Q: A tryptophan sits in a loop beside several glutamate-bearing strands on this target, an OmpA family protein from Ralstonia. The binder is a nanobody, and both chains are numbered sequentially, without an antibody numbering scheme.

Target sequence: MVDLSFAPGSAQLTTAERVKLVRLLEMIKEKWCPLEGVGVSSHVDATEAADAPARAALAKKRADEVVSELKAFGVPSHILYAESDKHVARPLPWTGIVEVEAVGGSYQMPCPSPQNEHGFHVPVGH

Starting nanobody: QVQLQESGGGLVQPGGSLRLSCAASGTNARLNYMGWYRQAPGKERELVASIRSRGTIIYAESVEGRFTISRDNVKNTLYLQMNSLKPEDTAMYYCRDGVRGSWGQGTQVTVSS

Here is the predicted structure of the unmutated complex.
């Protein structure tokens, strides 16, 4: 799991946050046999936008940016899921964060599941 | 290969309480980022409450203070305690695993006098 931070009101993924994402993806390729799912969840609260539609739009735009990067690095779209929180009216312990979490199997080496062209072990039948 | 099964829905009067359960089963069953969603007829499915793997909890504005999400990682079961129920809470309630992309089949909650 990794937390990606965004500047207030921004949906731009900085170089520092891209590095965190790349390191997560390297670990996923080594750890998960097979990779079964990747979840992206975006948090926006009243400190960033008081209006519920504005909160939803910013949360979605941030999640979409992270999903786009994950796809570009070769995470299969059919196991990639994104959620954005629509009605968060109170401050969170941390704001402007997109969480990325991966789950899968932990088969012993060598992994029986084949790697795709980007190095992720995928379930047989895909 | 994780399956989600909701239970605990039913018919209650306004002001009543219900507790929903969502049991995760199957190979490598465990709770990840989990959420309760609901869908009333003619409306979009909406988030009710979510709980992150790190324990952060988020509620929709319309249910905050009335609903409580919780989880039991030993039983791999997600809960939604619903108090002070209102007619507008009437919906099909769904459990979701946001990392695996899994949904349960839903459980109906009807709040009517």
């Amino acid at each position: 799991m990794v937390d990606l931070s965004f500047a207030p009101g921004s949906a731009q993924l900085t170089t520092a946050e891209r590095v965190k994402l790349v390191r997560l993806l390297e670990m996923i390729k080594e750890k998960w046999c097979p990779l079964e799912g990747v979840g992206v969840s975006s948090h926006v609260d009243a400190t960033e936008a008081a209006d519920a539609p504005a909160r939803a739009a910013l949360a979605k735009k941030r999640a979409d940016e992270v999903v786009s990067e994950l796809k570009a690095f070769g995470v299969p779209s059919h196991i990639l899921y994104a959620e954005s929180d629509k009605h968060v009216a109170r401050p969170l312990p941390w704001t402007g964060i997109v969480e990325v979490e991966a789950v899968g199997g932990s088969y012993q080496m060598p992994c029986p599941s084949p790697q795709n062209e980007h190095g992720f072990h995928v379930p047989v039948g895909h | 290969q994780v399956q989600l099964q909701e239970s605990g829905g039913g018919l209650v009067q306004p002001g009543g309480s219900l507790r929903l359960s969502c049991a995760a089963s199957g190979t490598n069953a465990r709770l990840n980022y989990m959420g309760w969603y609901r869908q009333a007829p003619g409306k979009e499915r909406e988030l009710v409450a979510s709980i992150r793997s790190r324990g952060t909890i988020i509620y929709a504005e319309s249910v905050e203070g009335r609903f409580t999400i919780s989880r039991d990682n030993v039983k791999n079961t997600l809960y939604l305690q619903m108090n002070s129920l209102k007619p507008e809470d009437t919906a099909m309630y769904y459990c979701r695993d946001g990392v695996r992309g899994s949904w349960g089949q839903g459980t109906q909650v009807t709040v009517s006098s």

How do the two meet?

A: The nanobody's Arg54, Arg52, Arg96 and Arg100 form salt bridges with the target's Asp3, Glu99, Glu83 and Glu36, respectively. Its Val99, in CDR3, makes a backbone-to-backbone hydrogen bond with the target's Val38. All structures and outcomes here are computed, with each effect judged by comparing predicted interfaces rather than by measurement. Each mutant is compared with the parent sequence, the best nanobody up to that point.

Q: What does N32I/Y59L, in CDR1 and CDR2, do?

A: Predicted affinity falls sharply. Ile32 packs against the target's Glu101 and Val103, which Asn32 only grazes, while position 59 stays marginal with either side chain. These contacts do not explain the loss.

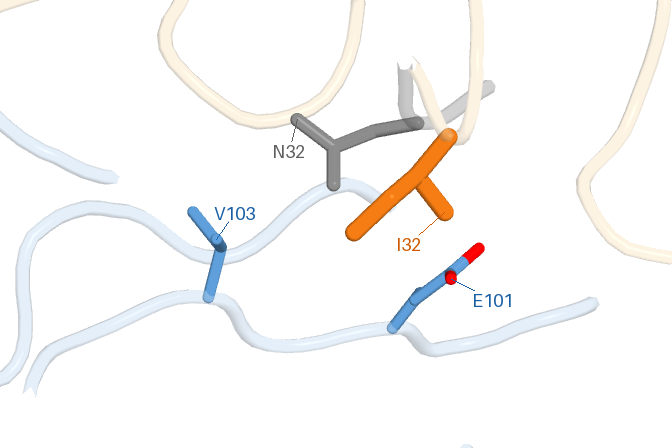
N32I near the target's Glu101 and Val103, with the old side chain gray, the new one orange and target residues blue. Dashes in these pictures mark polar contacts in a single prediction; some don't hold up in repeat predictions, and the text doesn't count them.

Q: And R54S/G101D, in CDR2 and CDR3?

A: It is predicted to impair binding severely, and no reliable pose emerges. Serine cannot reproduce Arg54's salt bridge to the target's Asp3, and aspartate brings negative charge toward an acidic surface. Either could be responsible.

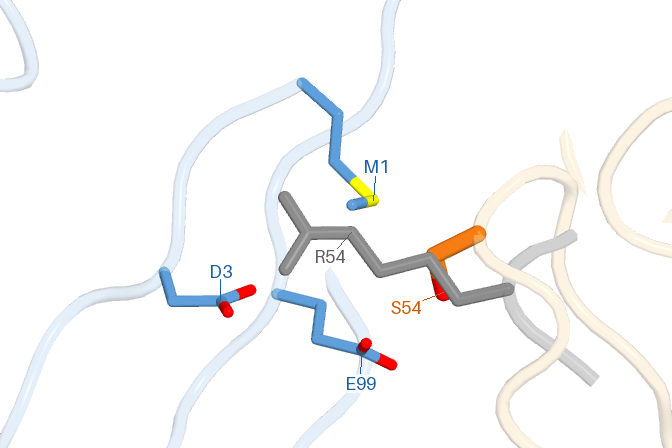
R54S with the target's Met1, Asp3 and Glu99.

Q: What about Y33R/T56R, in CDR1 and CDR2?

A: Predicted affinity rises, and both edits enter the parent sequence. Tyr33 rests against the target's Glu83, whereas Arg33 forms a salt bridge with it. Thr56 merely brushes the target's Trp94, but Arg56 packs against that ring and bridges to Asp3 and Glu99. Long, positive side chains plausibly suit these carboxylates, though the two edits' shares cannot be separated.

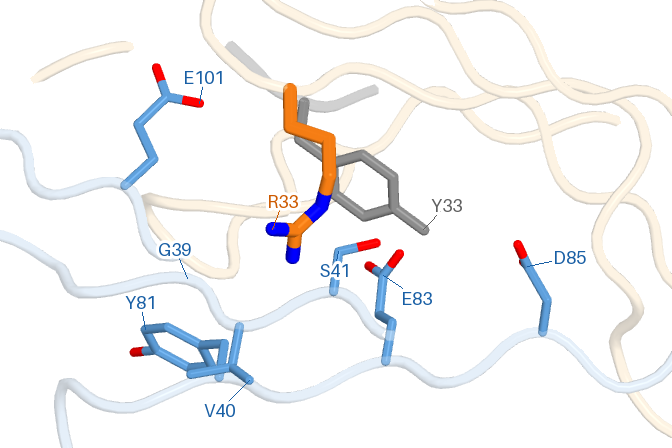
Y33R with the target's Gly39, Ser41 and Glu83.

Q: How does S53L/R96D, in CDR2 and CDR3, fare?

A: It is expected to hurt badly, and the mutant has no dependable pose. Leucine lacks the hydroxyl with which Ser53 can hydrogen-bond to the target's Glu101. Aspartate at 96 would also turn an attraction to the target's Glu83 into repulsion.

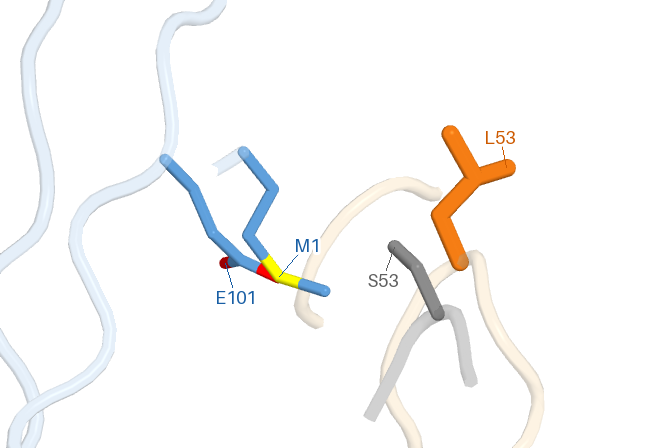
S53L with the target's Met1 and Glu101.

Q: What happens with I58V/R100K in those same loops?

A: Predicted affinity decreases steeply, again without a trustworthy pose. Ile58 lies against the target's His43 and Asp85, and Arg100 pairs with Glu36 while covering Val103. Valine is shorter and lysine lacks arginine's flat guanidinium group, so shape may matter even when the chemical class is kept.

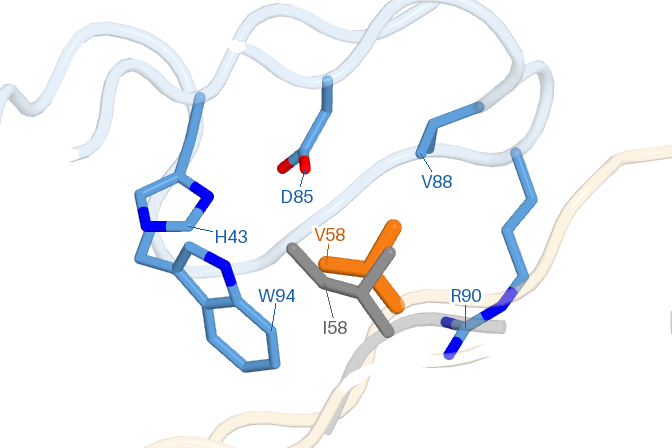
I58V with the target's His43, Asp85 and Val88.

Q: And S53N/R96P?

A: This pair is expected to reduce affinity greatly. Asn53 keeps the hydrogen bond to the target's Glu101, but Pro96 gives up the Glu83 salt bridge, and the nanobody's Val99 loses its backbone bond to Val38. A disturbed CDR3 is a plausible cause, although proline is not tested alone.

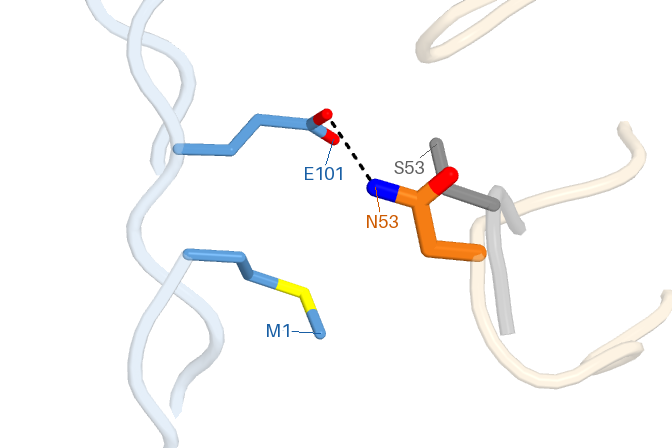
S53N with the target's Met1 and Glu101.

Q: What comes of R52A/Y59W, both in CDR2?

A: It is predicted to improve binding, so both edits are carried forward. Ala52 surrenders Arg52's hydrogen bonds to the target's Ser41 and His43 and its salt bridge to Glu99, but the nanobody's Arg33 takes over the Ser41 and Glu99 interactions. Trp59 lightly touches the target's His87 and Val88, where tyrosine has no consistent contact. Relief of crowding among arginines is one possible explanation.

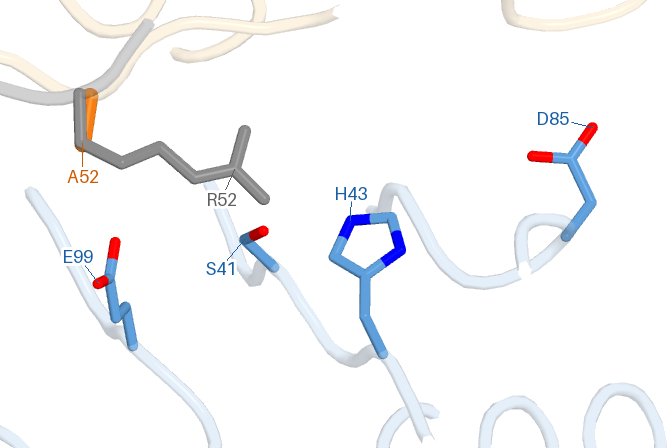
R52A with the target's Ser41, His43 and Glu99.

Q: What about S53G/I58L, also in CDR2?

A: Predicted affinity falls. Gly53 still bonds to the target's Glu101, through its backbone. Leu58 retains the target's His43, Leu92 and Trp94 but loses Val88, so isoleucine's branching may fit this patch better. Glycine could also loosen the loop.

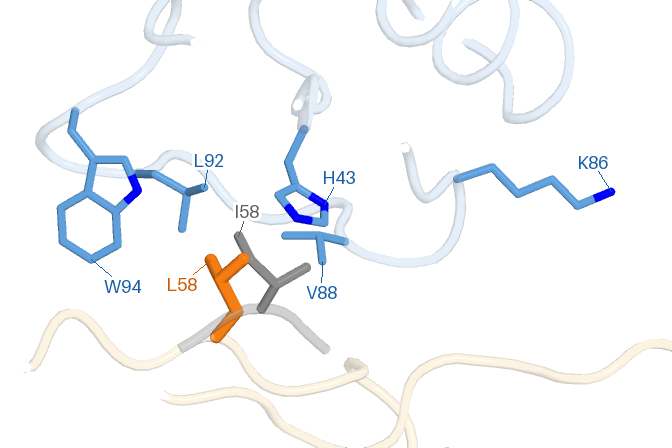
I58L with the target's His43, Val88, Leu92 and Trp94.

Q: And R56Y/I58K in that loop?

A: The pair is expected to hurt. Tyr56 still packs on the target's Trp94 but forfeits the salt bridges to Asp3 and Glu99. Lys58 gains hydrogen bonds to the target's Ser42 and His43 and a salt bridge to Asp85, while leaving Leu92 and Trp94. The new polar contacts apparently do not repay the losses.

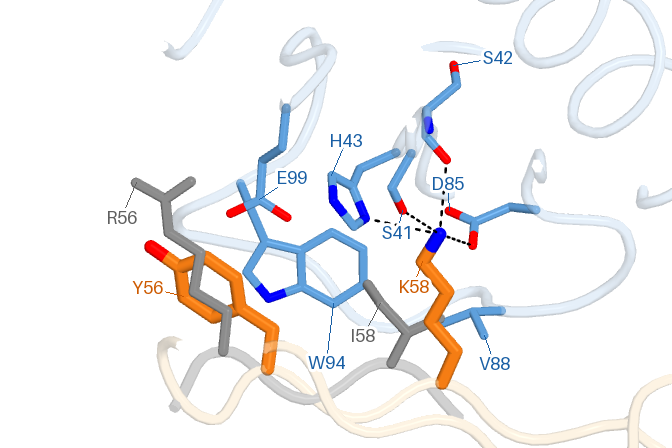
R56Y/I58K with the target's His43, Asp85, Trp94 and Glu99.

Q: How does R56S/V99I, in CDR2 and CDR3, turn out?

A: Predicted affinity decreases markedly. Ser56 keeps a hydrogen bond to the target's Glu99 but loses both salt bridges. Ile99 still packs against the target's strands, yet lacks valine's backbone bond to Val38, perhaps because the extra carbon displaces the loop.

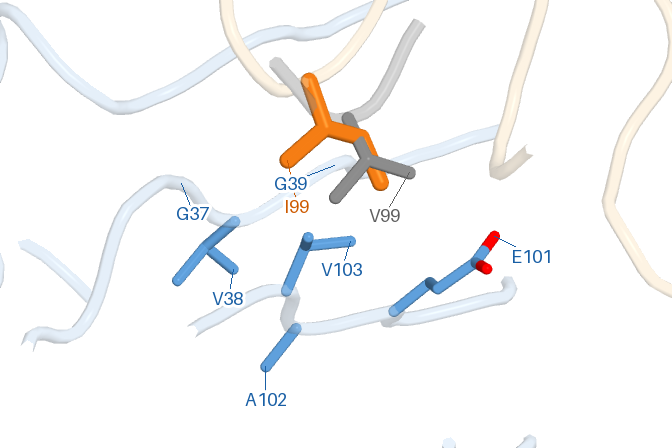
V99I with the target's Val38, Gly39, Glu101 and Val103.

Q: What does R54F/I57Y do in CDR2?

A: It is predicted to impair binding. Arg54 packs on the target's Met1 and pairs with Asp3, whereas Phe54 finds no lasting contact. Tyr57, like isoleucine, only skims the target's Trp94. The missing charge pair seems the likelier cause.

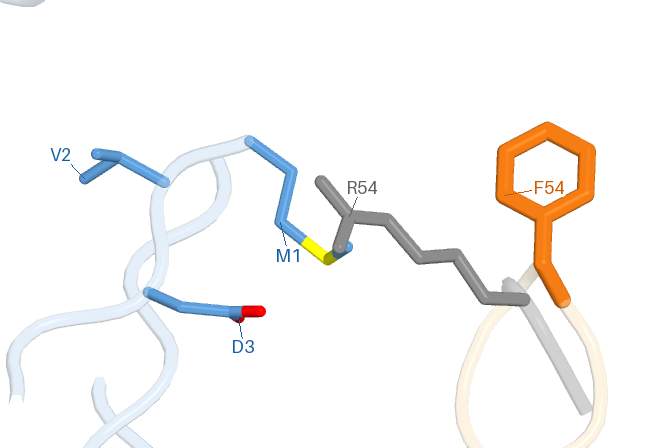
R54F with the target's Met1, Val2 and Asp3.

Q: And R33N alone, in CDR1?

A: It is expected to enhance affinity, and Asn33 joins the parent sequence. Arginine's salt bridges to the target's Glu83 and Glu99 disappear, but asparagine keeps the Ser41 hydrogen bond and bonds to Glu101 through its backbone. The nanobody's Arg30 now packs on the target's Val103, and its Tyr37 bonds to Asp85. A compact polar residue may let the surfaces settle better, with the nanobody's Arg96 and Arg56 still serving those two glutamates.

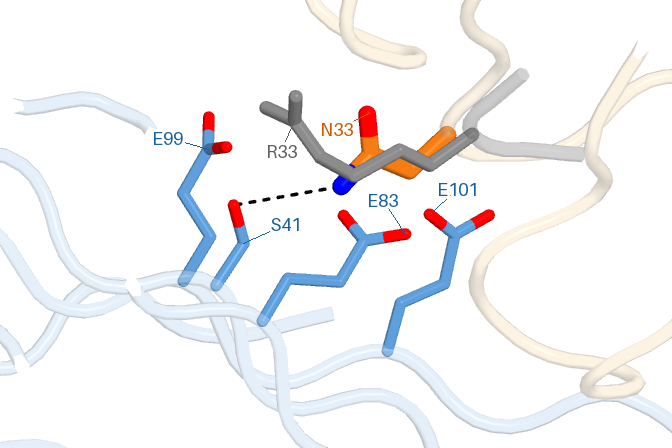
R33N with the target's Ser41, Glu83, Glu99 and Glu101.

Q: What about R100F, in CDR3?

A: Predicted affinity decreases. Phe100 still covers the target's Val103, but loses the Glu36 salt bridge and the backbone bond to Tyr81. The nanobody's Val99 also loses its bond to Val38. This suggests that packing alone cannot replace arginine's hold on this loop's position.

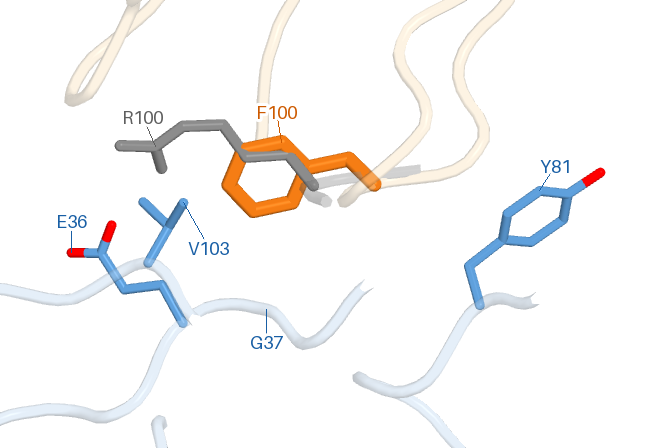
R100F with the target's Glu36, Tyr81 and Val103.

Q: How does N28D/G98F, in CDR1 and CDR3, fare?

A: It is expected to reduce affinity drastically, leaving no credible pose. In the parent sequence, Asn28 just reaches the target's Glu36, and Gly98 sits lightly against Gly39, Tyr81 and Glu83. Charge repulsion at 28 and crowding at 98 are both possible.

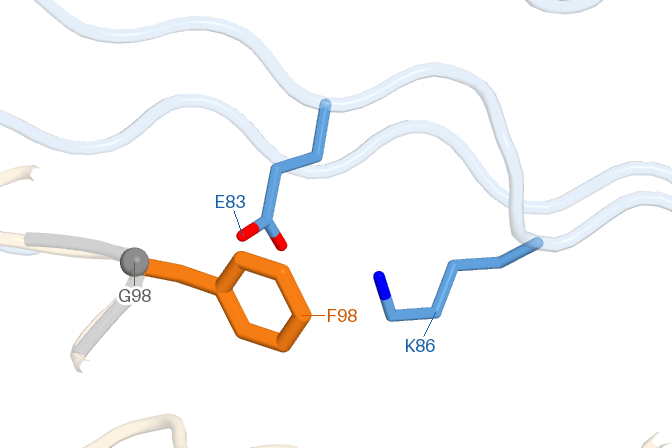
G98F laid onto the parent sequence's pose, with the target's Glu83 and Lys86.

Q: And N28V/G98R at the same positions?

A: Predicted affinity falls. Val28 has no stable contact, while Arg98 gains salt bridges to the target's Glu83 and Asp85. However, the nanobody's Arg30 leaves Val103, its Asn33 loses the Glu101 bond, and its Tyr37 switches from Asp85 to Glu83. Accommodating a large side chain at 98 may shift the interface.

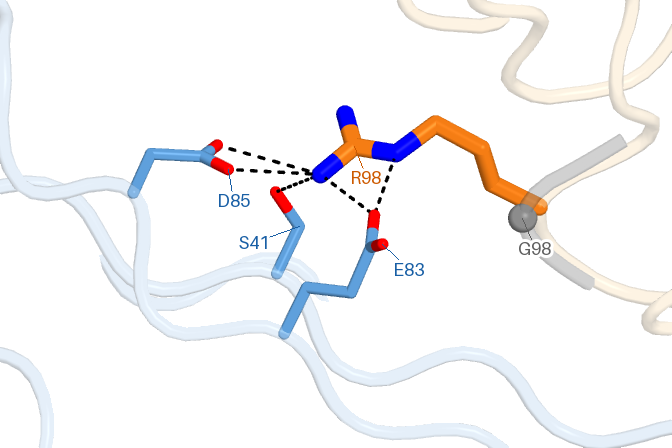
G98R with the target's Ser41, Glu83 and Asp85.

Q: What happens with V99M, in CDR3?

A: It is predicted to impair binding greatly. Met99 still touches the target's Gly39, Glu101 and Val103, but loses Ala102 and both the packing and the backbone bond with Val38. As with isoleucine, a larger side chain seems to keep the backbones from pairing.

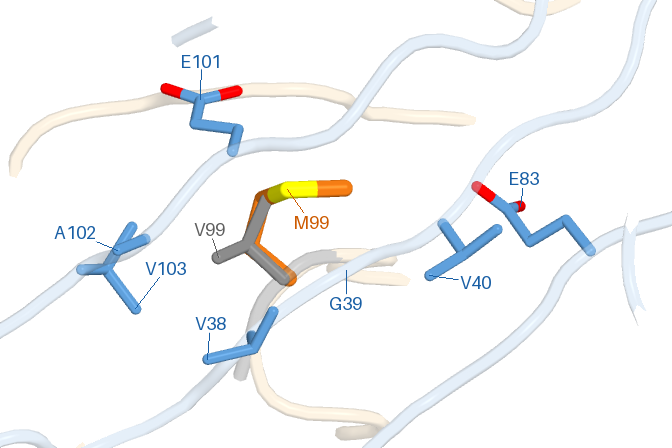
V99M with the target's Val38, Gly39, Ala102 and Val103.

Q: And S50G, at the start of CDR2?

A: Predicted affinity falls a long way. Ser50 packs against the target's Lys86, and glycine loses that contact. The nanobody's Tyr37 also leaves Asp85, and its Arg30 leaves Val103. Serine may help hold the local shape, since one small contact hardly explains so large a loss.

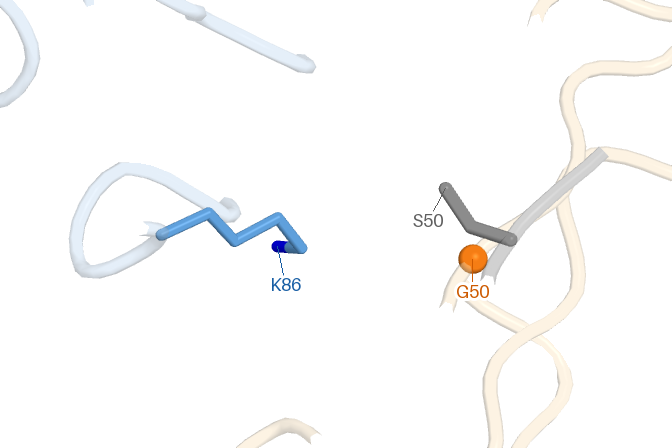
S50G with the target's Lys86.

Q: Which design comes out best?

A: The one carrying Y33N/R52A/T56R/Y59W relative to the start. Its predicted affinity is far higher, and its interface is modelled with confidence, though real binding is unknown.

Final nanobody: QVQLQESGGGLVQPGGSLRLSCAASGTNARLNNMGWYRQAPGKERELVASIASRGRIIWAESVEGRFTISRDNVKNTLYLQMNSLKPEDTAMYYCRDGVRGSWGQGTQVTVSS

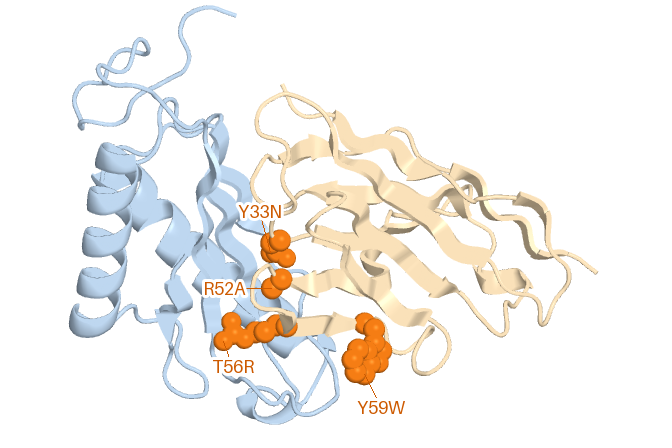
The final complex, with the target pale blue, the nanobody pale orange and the side chains that differ from the start as orange spheres.

Q: What does this target want from a binder?

A: The predictions favor arginines at binder positions 54, 56, 96 and 100, facing the target's Asp3, Glu99, Glu83 and Glu36, although only 100 is tested alone. They favor valine at 99, paired by its backbone with the target's Val38, and isoleucine at 58, against Leu92 and Trp94. Small polar residues suit the middle of the binder's face: Asn33 by the target's Ser41, Ser50 by Lys86 and Ser53 by Glu101. Ala52 and Trp59 are favored as a pair.

The predictions argue against larger residues at 99, glycine at 50 and, less certainly, bulk at 98 or added negative charge. They also caution against simply accumulating salt bridges, since predicted affinity rises when Arg33 gives way to asparagine.